# Antibody Fv design against a ribonuclease P protein

The Fv covers an exposed stretch of β-sheet, the arginine-rich helix leading into it, neighbouring loops and the end of the C-terminal helix. This surface belongs to the ribonuclease P protein component from Katanobacteria, possibly just one domain of it.

Target sequence: MLPRQYRLTDDYDYRRVRRLGKIYQTPFFIISFAPSKDPKSIRFGFIVSKKIDKRAVIRNRVTRLMREMVSLSINNIPLGFDFVFIAKARMLNADLSLIKSAFSSFLTSFR

Starting design: VH: QVQLKESGPGILQPSQTLSLTCSFSGFPNSYYIMFVSWIRQPSGKGLEWLAHIDLGNKKYYNPSLKSRLKISKDTSNNQVFLKITSVDTADTATYYCVQTFYGYWGQGTSVTVSS VL: DIVLTQSPGSLAVSLGQRATISCRASESLYSLDFSFLHWYQQKPGQPPKLLIYRDDFRASGIPDRFSGSGSRTDFTLTINPVEADDVATYYCQQDKKNLWTFGAGTKLEIK

Here is the predicted structure of the unmutated complex.
């Protein structure tokens, strides 16, 4: 479970990261990321559109999968950034190992 | 306080290699040097993009100048470099480095290729 | 290879009036619902300064009298009302696929 201190909760912050952030594509999701004002913080937001699936149960499952991916990777994520993950249709049939591998490739790009 | 500072030779002769350095200070971490562009501006003229270094050390070059350009970085010293080979008078300009998240620009460094 | 065509090359506007600057791209500047068109201001003797990110999002500290709009290939920067401090050259810039191009610039003067 991703602790509350790591969650983007404000609509303004989602819009800021979505609009100002740099974009990295994976087969499962798009990662939009922007510097935080606090160089010691990291925060994560997740967007699963009704266009992906109209059923809330399914969208909530996709969101939880992405949160778990982030939680398992937390110690490898650079501080000082806010991240928004935007689900693609392939998330509906994805498992944790596949999406964690895609996220790891992104994180390696920061090195 | 966050700063980018360009440095270069000031004046050089045709056919030489122009070497430019962008130095970063006051940034909270070294991730900022992963996102840098070089841009030049001849006196009284517009802006011309030269090169960009991005996430994963991916490098992008202006297609019309690509064969003459090399961008690189030194993370341990918080520096990004640009080399331009075989200069001529058309390369006379002010050269800027830009941190491309929120658009932090250096003050620029003047380069003259004398005839 | 994306060409940005700015118009006009220069304009003179009375204080308090509206200035409108156009930028036309040789292909769409949208990808994945993100715009890749930005606007810069450059005052004499200074480096350029970001005004508008992603076609309509004002950068931090930019007053409301600056606004951007556009669609796909046709973009507009509006300054309303024009103030004396706005004397500058304005550039549109795109970074689609990390290959940057700039428009030729539009010089704004007060008449």
């Amino acid at each position: 479970m991703l602790p509350r201190q790591y969650r983007l909760t404000d609509d303004y912050d989602y819009r800021r990261v979505r609009r100002l952030g740099k974009i990295y594509q994976t087969p499962f999701f798009i990662i939009s990321f922007a510097p935080s004002k606090d160089p010691k913080s990291i925060r994560f937001g997740f967007i699963v559109s009704k266009k992906i699936d109209k059923r809330a149960v399914i969208r909530n499952r996709v969101t939880r999968l992405m949160r778990e991916m982030v939680s398992l990777s937390i110690n490898n994520i650079p501080l000082g950034f806010d991240f928004v993950f935007i689900a693609k249709a392939r998330m509906l049939n994805a498992d944790l190992s596949l999406i964690k591998s895609a996220f790891s490739s992104f994180l390696t790009s920061f090195r | 306080q966050v700063q980018l500072k360009e440095s270069g030779p000031g004046i050089l002769q045709p056919s030489q290699t122009l070497s430019l350095t962008c130095s970063f200070s006051g940034f909270p971490n070294s991730y900022y040097i992963m996102f840098v562009s070089w841009i030049r501006q001849p006196s009284g003229k517009g802006l011309e993009w030269l090169a960009h270094i991005d996430l994963g050390n991916k490098k992008y070059y202006n297609p019309s100048l690509k064969s003459r350009l090399k961008i690189s970085k030194d993370t341990s010293n918080n520096q990004v470099f640009l080399k331009i080979t075989s200069v001529d008078t058309a390369d006379t300009a002010t050269y800027y480095c830009v941190q491309t998240f929120y658009g932090y620009w250096g003050q620029g460094t003047s380069v003259t290729v004398s005839s | 290879d994306i060409v940005l065509t700015q118009s006009p090359g220069s304009l003179a506007v009375s204080l308090g009036q509206r200035a409108t600057i156009s930028c036309r791209a040789s292909e769409s500047l949208y990808s994945l619902d993100f715009s890749f068109l930005h606007w810069y201001q450059q005052k004499p003797g200074q480096p350029p300064k970001l005004l508008i990110y992603r076609d309509d999002f004002r950068a931090s500290g930019i007053p409301d009298r600056f606004s951007g709009s556009g669609s796909r290939t046709d973009f507009t920067l509006t300054i309303n009302p024009v103030e004396a401090d706005d004397v500058a050259t304005y550039y549109c810039q795109q970074d689609k696929k990390n290959l940057w191009t700039f428009g030729a610039g539009t010089k704004l003067e007060i008449k």

Every structure here is a model, and every gain or loss in binding is computed, not measured. Numbering is sequential along each chain. Each round mutates the parent sequence, the best design up to that point.

## Round 1: heavy-chain T100E + light-chain Y53R

Heavy-chain T100, in CDR-H3, hydrogen-bonds to target K22. Light-chain Y53, a framework residue, rests against target R19 and L20 and bonds to the L20 backbone. The pair is predicted to strengthen binding and enters the parent sequence.

The glutamate forms a salt bridge with K22, while the arginine bonds to the backbone of target R19, L20 and G21. Charge pairing and the extra hydrogen bonds could each contribute.

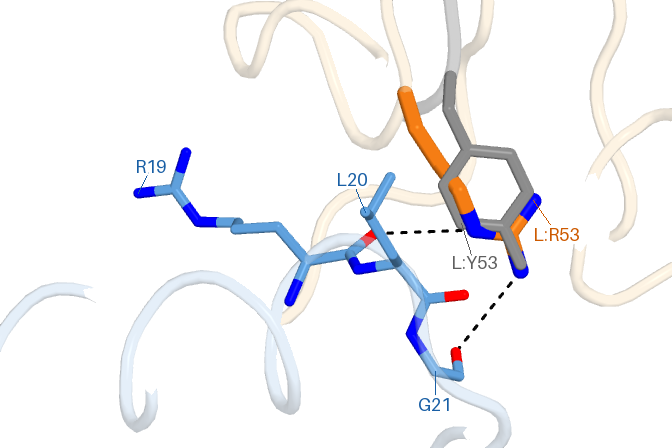
Light-chain Y53R beside target R19, L20 and G21, with the old side chain gray, the new one orange and target residues blue. Here and below, any dashes link polar atoms that lie close in one sampled model; the text counts only contacts that most of the models share.

## Round 2: heavy-chain D54S + G56I

In CDR-H2, D54 makes a salt bridge with target K22, and G56 shares a backbone hydrogen bond with target S109. Predicted affinity worsens sharply, so the parent sequence stays.

The variant cannot be placed reliably on the target. Serine removes a charge, and branched isoleucine may disfavor the loop shape that glycine allows.

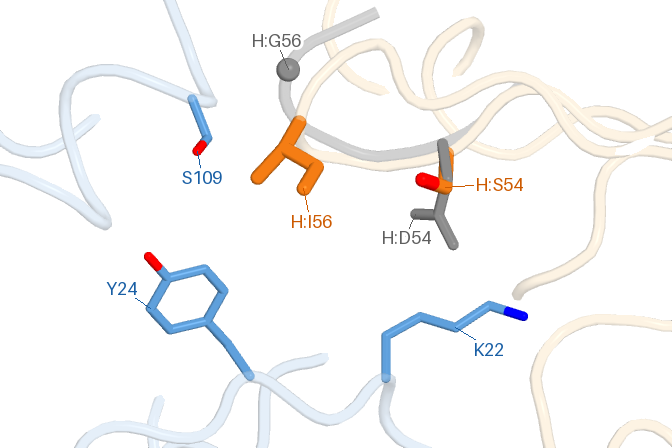
Heavy-chain D54S + G56I with target K22, Y24 and S109.

## Round 3: heavy-chain L55R + light-chain F57N

Heavy-chain L55, in CDR-H2, lies against target F33, F106, S109 and F110. Light-chain F57, in CDR-L2, covers target Y12, R15, R16, R19 and L20. Relative to the parent sequence, modelled binding deteriorates, and both mutations are dropped.

The arginine bonds to the target's C-terminal backbone but leaves F33 and F106, and the asparagine retains only R19. The new hydrogen bonds probably fail to repay the lost nonpolar contact.

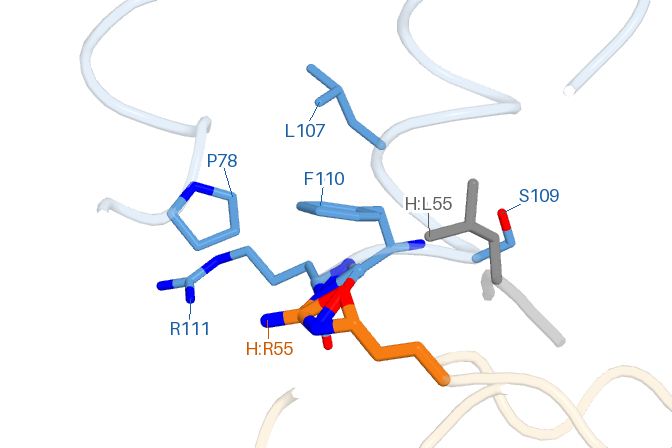
Heavy-chain L55R with target P78, L107, S109, F110 and R111.

## Round 4: heavy-chain G56L + F101V

G56 supplies the backbone bond to target S109, while F101, in CDR-H3, sits among target G21, K22, F33, A34, P35 and F81. These mutations are predicted to weaken binding greatly and are discarded.

No dependable bound structure emerges. Valine may underfill the ring's site, and leucine may crowd the glycine position.

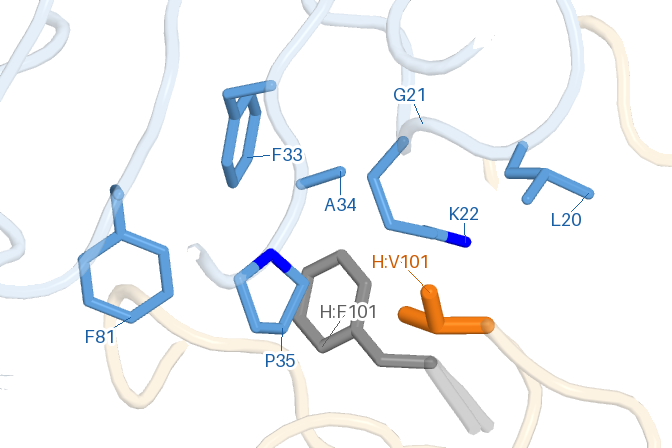
Heavy-chain F101V with target L20, G21, K22, F33, A34, P35 and F81.

## Round 5: heavy-chain L55F + Y102V

L55 occupies the patch around target F106, and Y102, in CDR-H3, leans on target P35. Expected affinity falls, and neither mutation is kept.

Phenylalanine preserves the leucine's contacts and adds target Y24, whereas valine makes no lasting contact. Losing the ring against proline is the more visible cost, though the two effects are not separated.

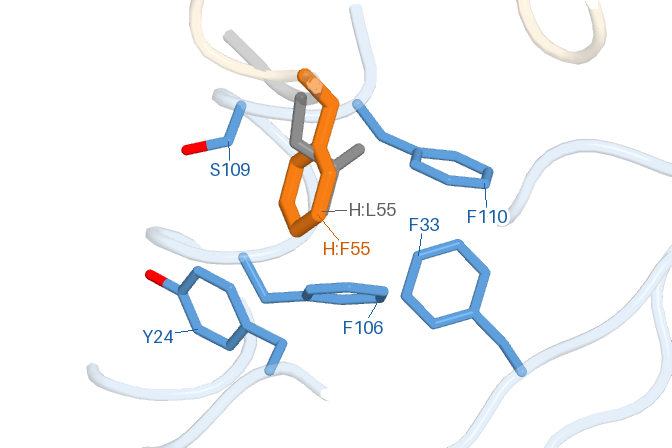
Heavy-chain L55F with target Y24, F33, F106, S109 and F110.

## Round 6: light-chain F34W + R54F

F34, in CDR-L1, touches target R18, I23, I30 and I86. R54, in CDR-L2, bonds to the backbone of target R18, R19 and G21. Against the parent sequence, computed binding deteriorates steeply, and the pair is rejected.

The variant's placement is uncertain. Phenylalanine cannot donate arginine's hydrogen bonds, and tryptophan may be too bulky.

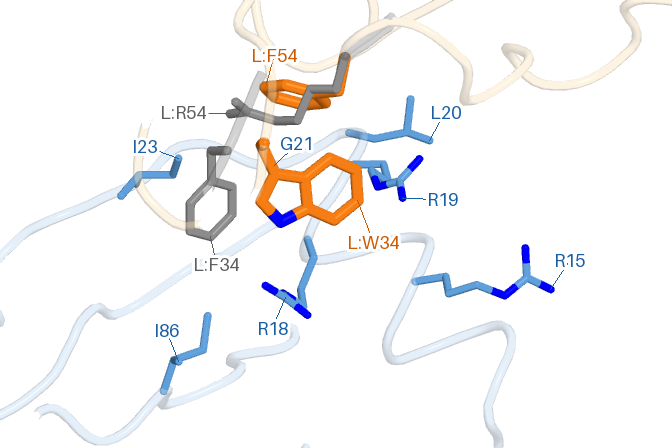
Light-chain F34W + R54F with target R15, R18, R19, L20, G21, I23 and I86.

## Round 7: heavy-chain Y102R + light-chain R53Q

Heavy-chain Y102 contacts target P35, and light-chain R53 bonds to the target backbone from R19 to G21. The mutations are predicted to weaken binding, leaving the parent sequence in place.

The new arginine keeps P35 and bonds to the backbone of target S36, but glutamine touches only L20. Light-chain CDR-L1 also loses target I30 and I86, so the cost may be spread across the interface.

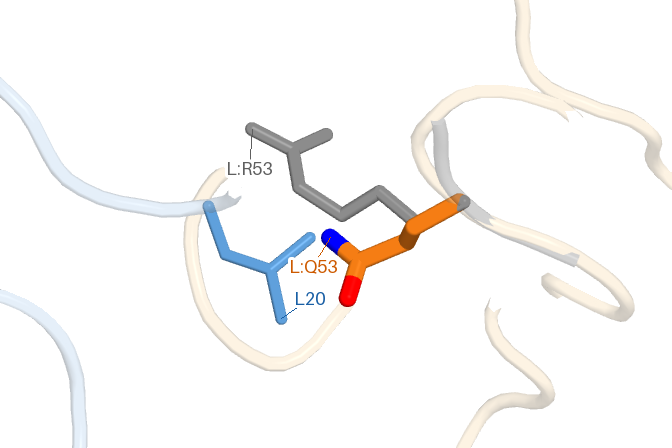
Light-chain R53Q beside target L20.

## Round 8: light-chain S35N + A59L

Neither S35, in CDR-L1, nor A59, in CDR-L2, touches the target consistently. Predicted affinity improves, and both mutations join the parent sequence.

The asparagine still makes no stable contact, but the leucine reaches target L20. Heavy-chain Y102 also gains L20 and a bond to the target P35 backbone. Burying L20 more fully is a plausible explanation, although the asparagine could help indirectly.

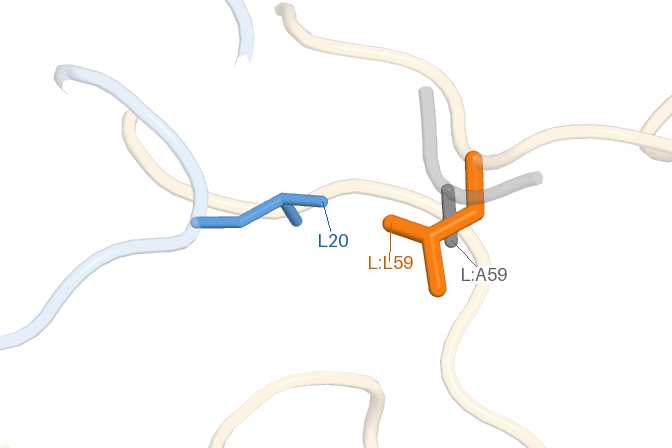
Light-chain A59L beside target L20.

## Round 9: light-chain D56E + F57L

D56, in CDR-L2, forms a salt bridge with target R19, and F57 spreads across target Y12, R15, R16, R19 and L20. Modelled binding deteriorates greatly, so the parent sequence stands.

Glutamate keeps the salt bridge, but leucine reaches only R19 and L20, and light-chain R54 loses its bond to the R19 backbone. As in round 3, a flat ring seems to cover this helix better than a smaller side chain.

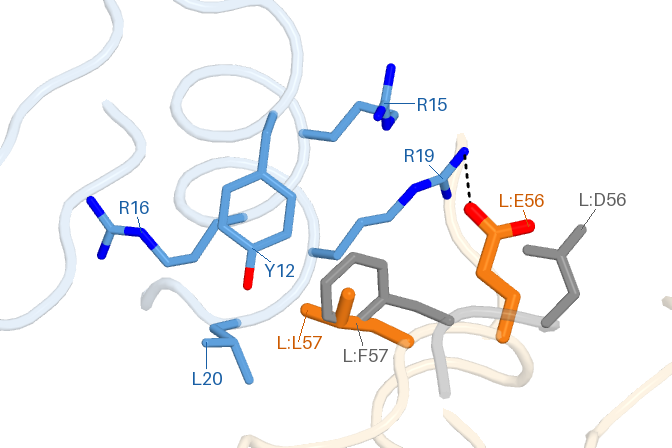
Light-chain D56E + F57L with target Y12, R15, R16, R19 and L20.

## Round 10: heavy-chain N29R + L55H

N29, in CDR-H1, only grazes target L79, while L55 nestles among target Y24, F33, F106, S109 and F110. The pair is predicted to weaken binding and is set aside.

Arginine touches target P39. Histidine hydrogen-bonds to S109 but gives up Y24, F106 and F110, suggesting a poor match between a polar ring and this aromatic patch. Light-chain R53 also ends up near the like charge of target K22.

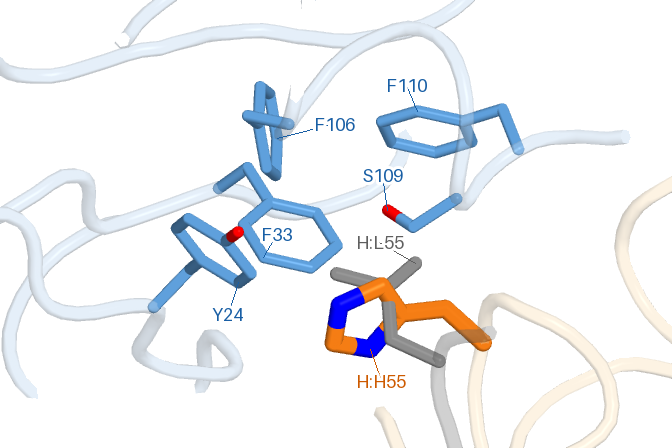
Heavy-chain L55H with target Y24, F33, F106, S109 and F110.

## Round 11: heavy-chain N29R + light-chain R53Y

Heavy-chain N29 again brushes target L79, and light-chain R53 bonds to the backbone of target R19 and L20. Expected affinity rises, and this variant becomes the parent sequence.

The restored tyrosine lies against L20, the new arginine has no persistent partner, and heavy-chain D54 loses its salt bridge to target K22. The contacts do not explain the gain, though removing a positive charge near K22 might help.

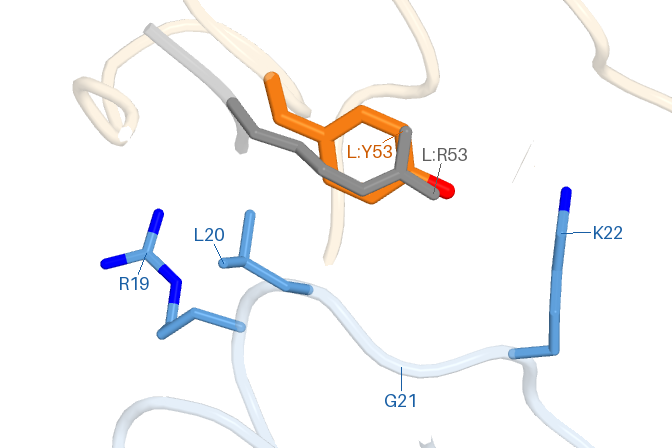
Light-chain R53Y with target R19, L20, G21 and K22.

## Round 12: heavy-chain Y31R + light-chain R54L

Heavy-chain Y31, in CDR-H1, rests on target P78 and F81 and bonds to the L79 backbone. Light-chain R54 bonds to the target G21 backbone and touches I23. Predicted binding deteriorates severely, and neither mutation survives.

Modelling yields no trustworthy complex. Arginine may suit the nonpolar site poorly, and leucine, like phenylalanine in round 6, has no side-chain hydrogen-bond donor.

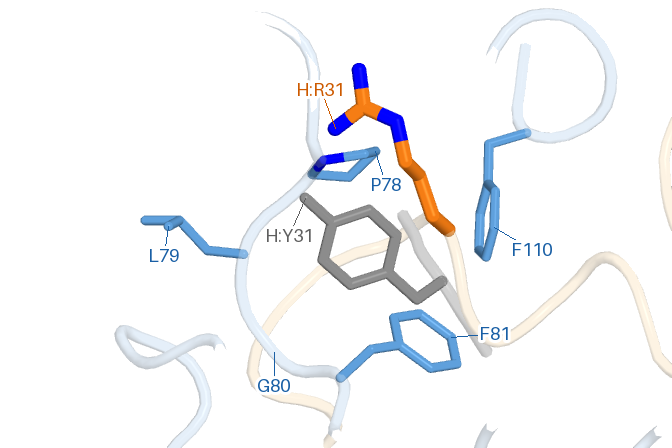
Heavy-chain Y31R with target P78, L79, G80, F81 and F110.

## Round 13: light-chain F34L + Y53F

F34 sits against target R18 and I23, and Y53 against target L20. The mutations are predicted to weaken binding and are not carried forward.

The new phenylalanine keeps L20 and adds target R19, while leucine only skims R18, R19 and I23. Looser packing at light-chain position 34 is the likelier cause, though the missing hydroxyl may matter too.

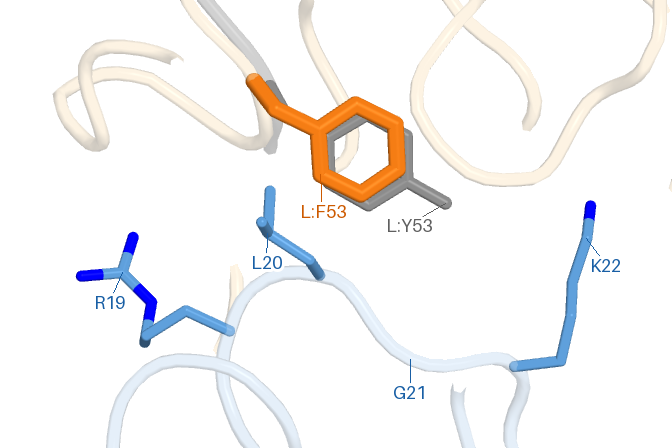
Light-chain Y53F with target R19, L20, G21 and K22.

## Round 14: heavy-chain F35V + L55I

F35, in CDR-H1, contacts target K22 and F33, next to the aromatic patch held by L55. Computed affinity worsens, and the parent sequence is retained.

Valine keeps only K22, and isoleucine only F33. Both are hydrophobic, so reach and shape appear to matter as well.

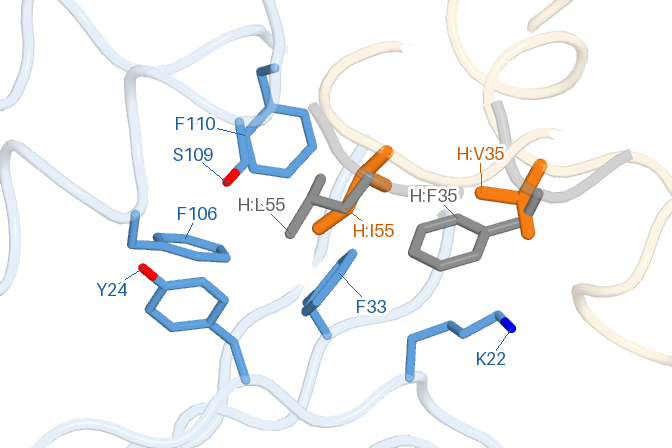
Heavy-chain F35V + L55I with target K22, Y24, F33, F106, S109 and F110.

## Round 15: heavy-chain F101S + light-chain Y53L

Heavy-chain F101 fills the site formed by target K22, F33, A34, P35 and F81, and light-chain Y53 contacts target L20. Relative to the parent sequence, expected binding falls a long way, and the pair is dropped.

Leucine still meets L20, but serine touches only P35, and heavy-chain Y102 loses a hydrogen bond to target R16. The vacated site probably accounts for much of the loss.

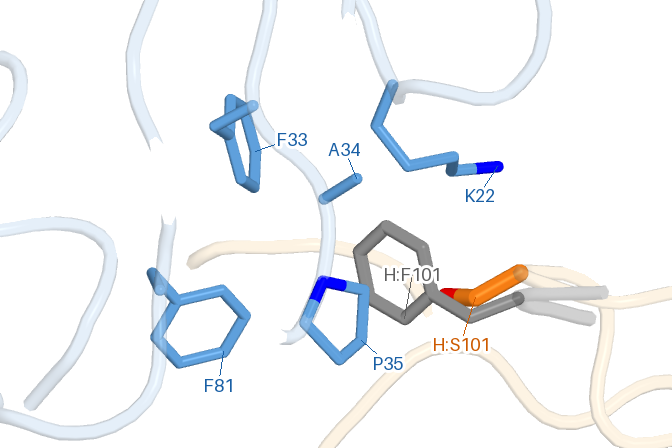
Heavy-chain F101S with target K22, F33, A34, P35 and F81.

## Round 16: heavy-chain F101I + Y102P

F101 occupies that same site, while Y102 lies against target R16, L20 and P35, bonding to R16 and the P35 backbone. The mutations are predicted to weaken binding drastically and are rejected.

Isoleucine misses target F33 and F81, and proline holds no contact. Proline may also distort CDR-H3.

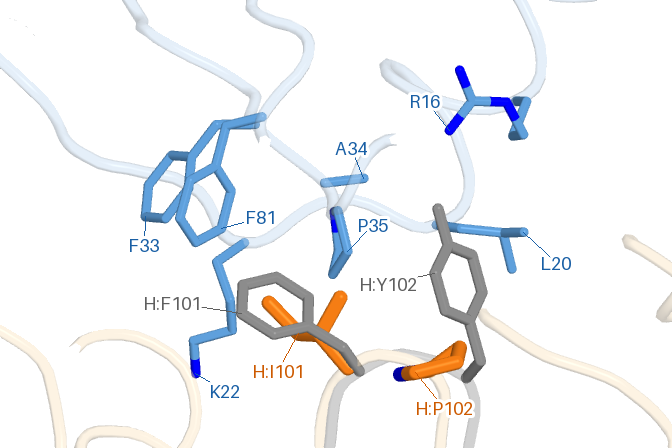
Heavy-chain F101I + Y102P with target R16, L20, K22, F33, A34, P35 and F81.

## The best design

The round 11 variant is best overall, with a confidently modelled interface and much stronger predicted binding than the start. It carries heavy-chain N29R + T100E and light-chain S35N + A59L, with light-chain position 53 back to tyrosine.

Final design: VH: QVQLKESGPGILQPSQTLSLTCSFSGFPRSYYIMFVSWIRQPSGKGLEWLAHIDLGNKKYYNPSLKSRLKISKDTSNNQVFLKITSVDTADTATYYCVQEFYGYWGQGTSVTVSS VL: DIVLTQSPGSLAVSLGQRATISCRASESLYSLDFNFLHWYQQKPGQPPKLLIYRDDFRLSGIPDRFSGSGSRTDFTLTINPVEADDVATYYCQQDKKNLWTFGAGTKLEIK

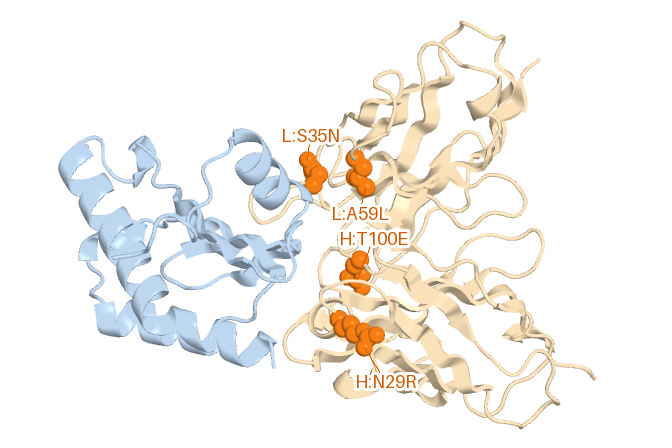
The final complex, with the target pale blue, the binder pale orange and side chains that differ from the start as orange spheres.

## What this target wants

Mutations were always paired, so single-position preferences are inferences. On the heavy chain, the predictions favor aromatic rings at Y31, F35, F101 and Y102, covering target F33, P35, P78 and F81. They also favor L55 against target F106 and F110, G56 beside target S109, and acidic E100 opposite target K22.

On the light chain, they favor F34 against target R18 and I23, the donor R54 toward the target G21 backbone, and acidic D56 opposite target R19. Y53, F57 and L59 supply nonpolar cover for target L20.

The predictions argue against shrinking the aromatic side chains, putting polar residues at heavy-chain 55 or bulk at heavy-chain 56, and making light-chain 54 hydrophobic.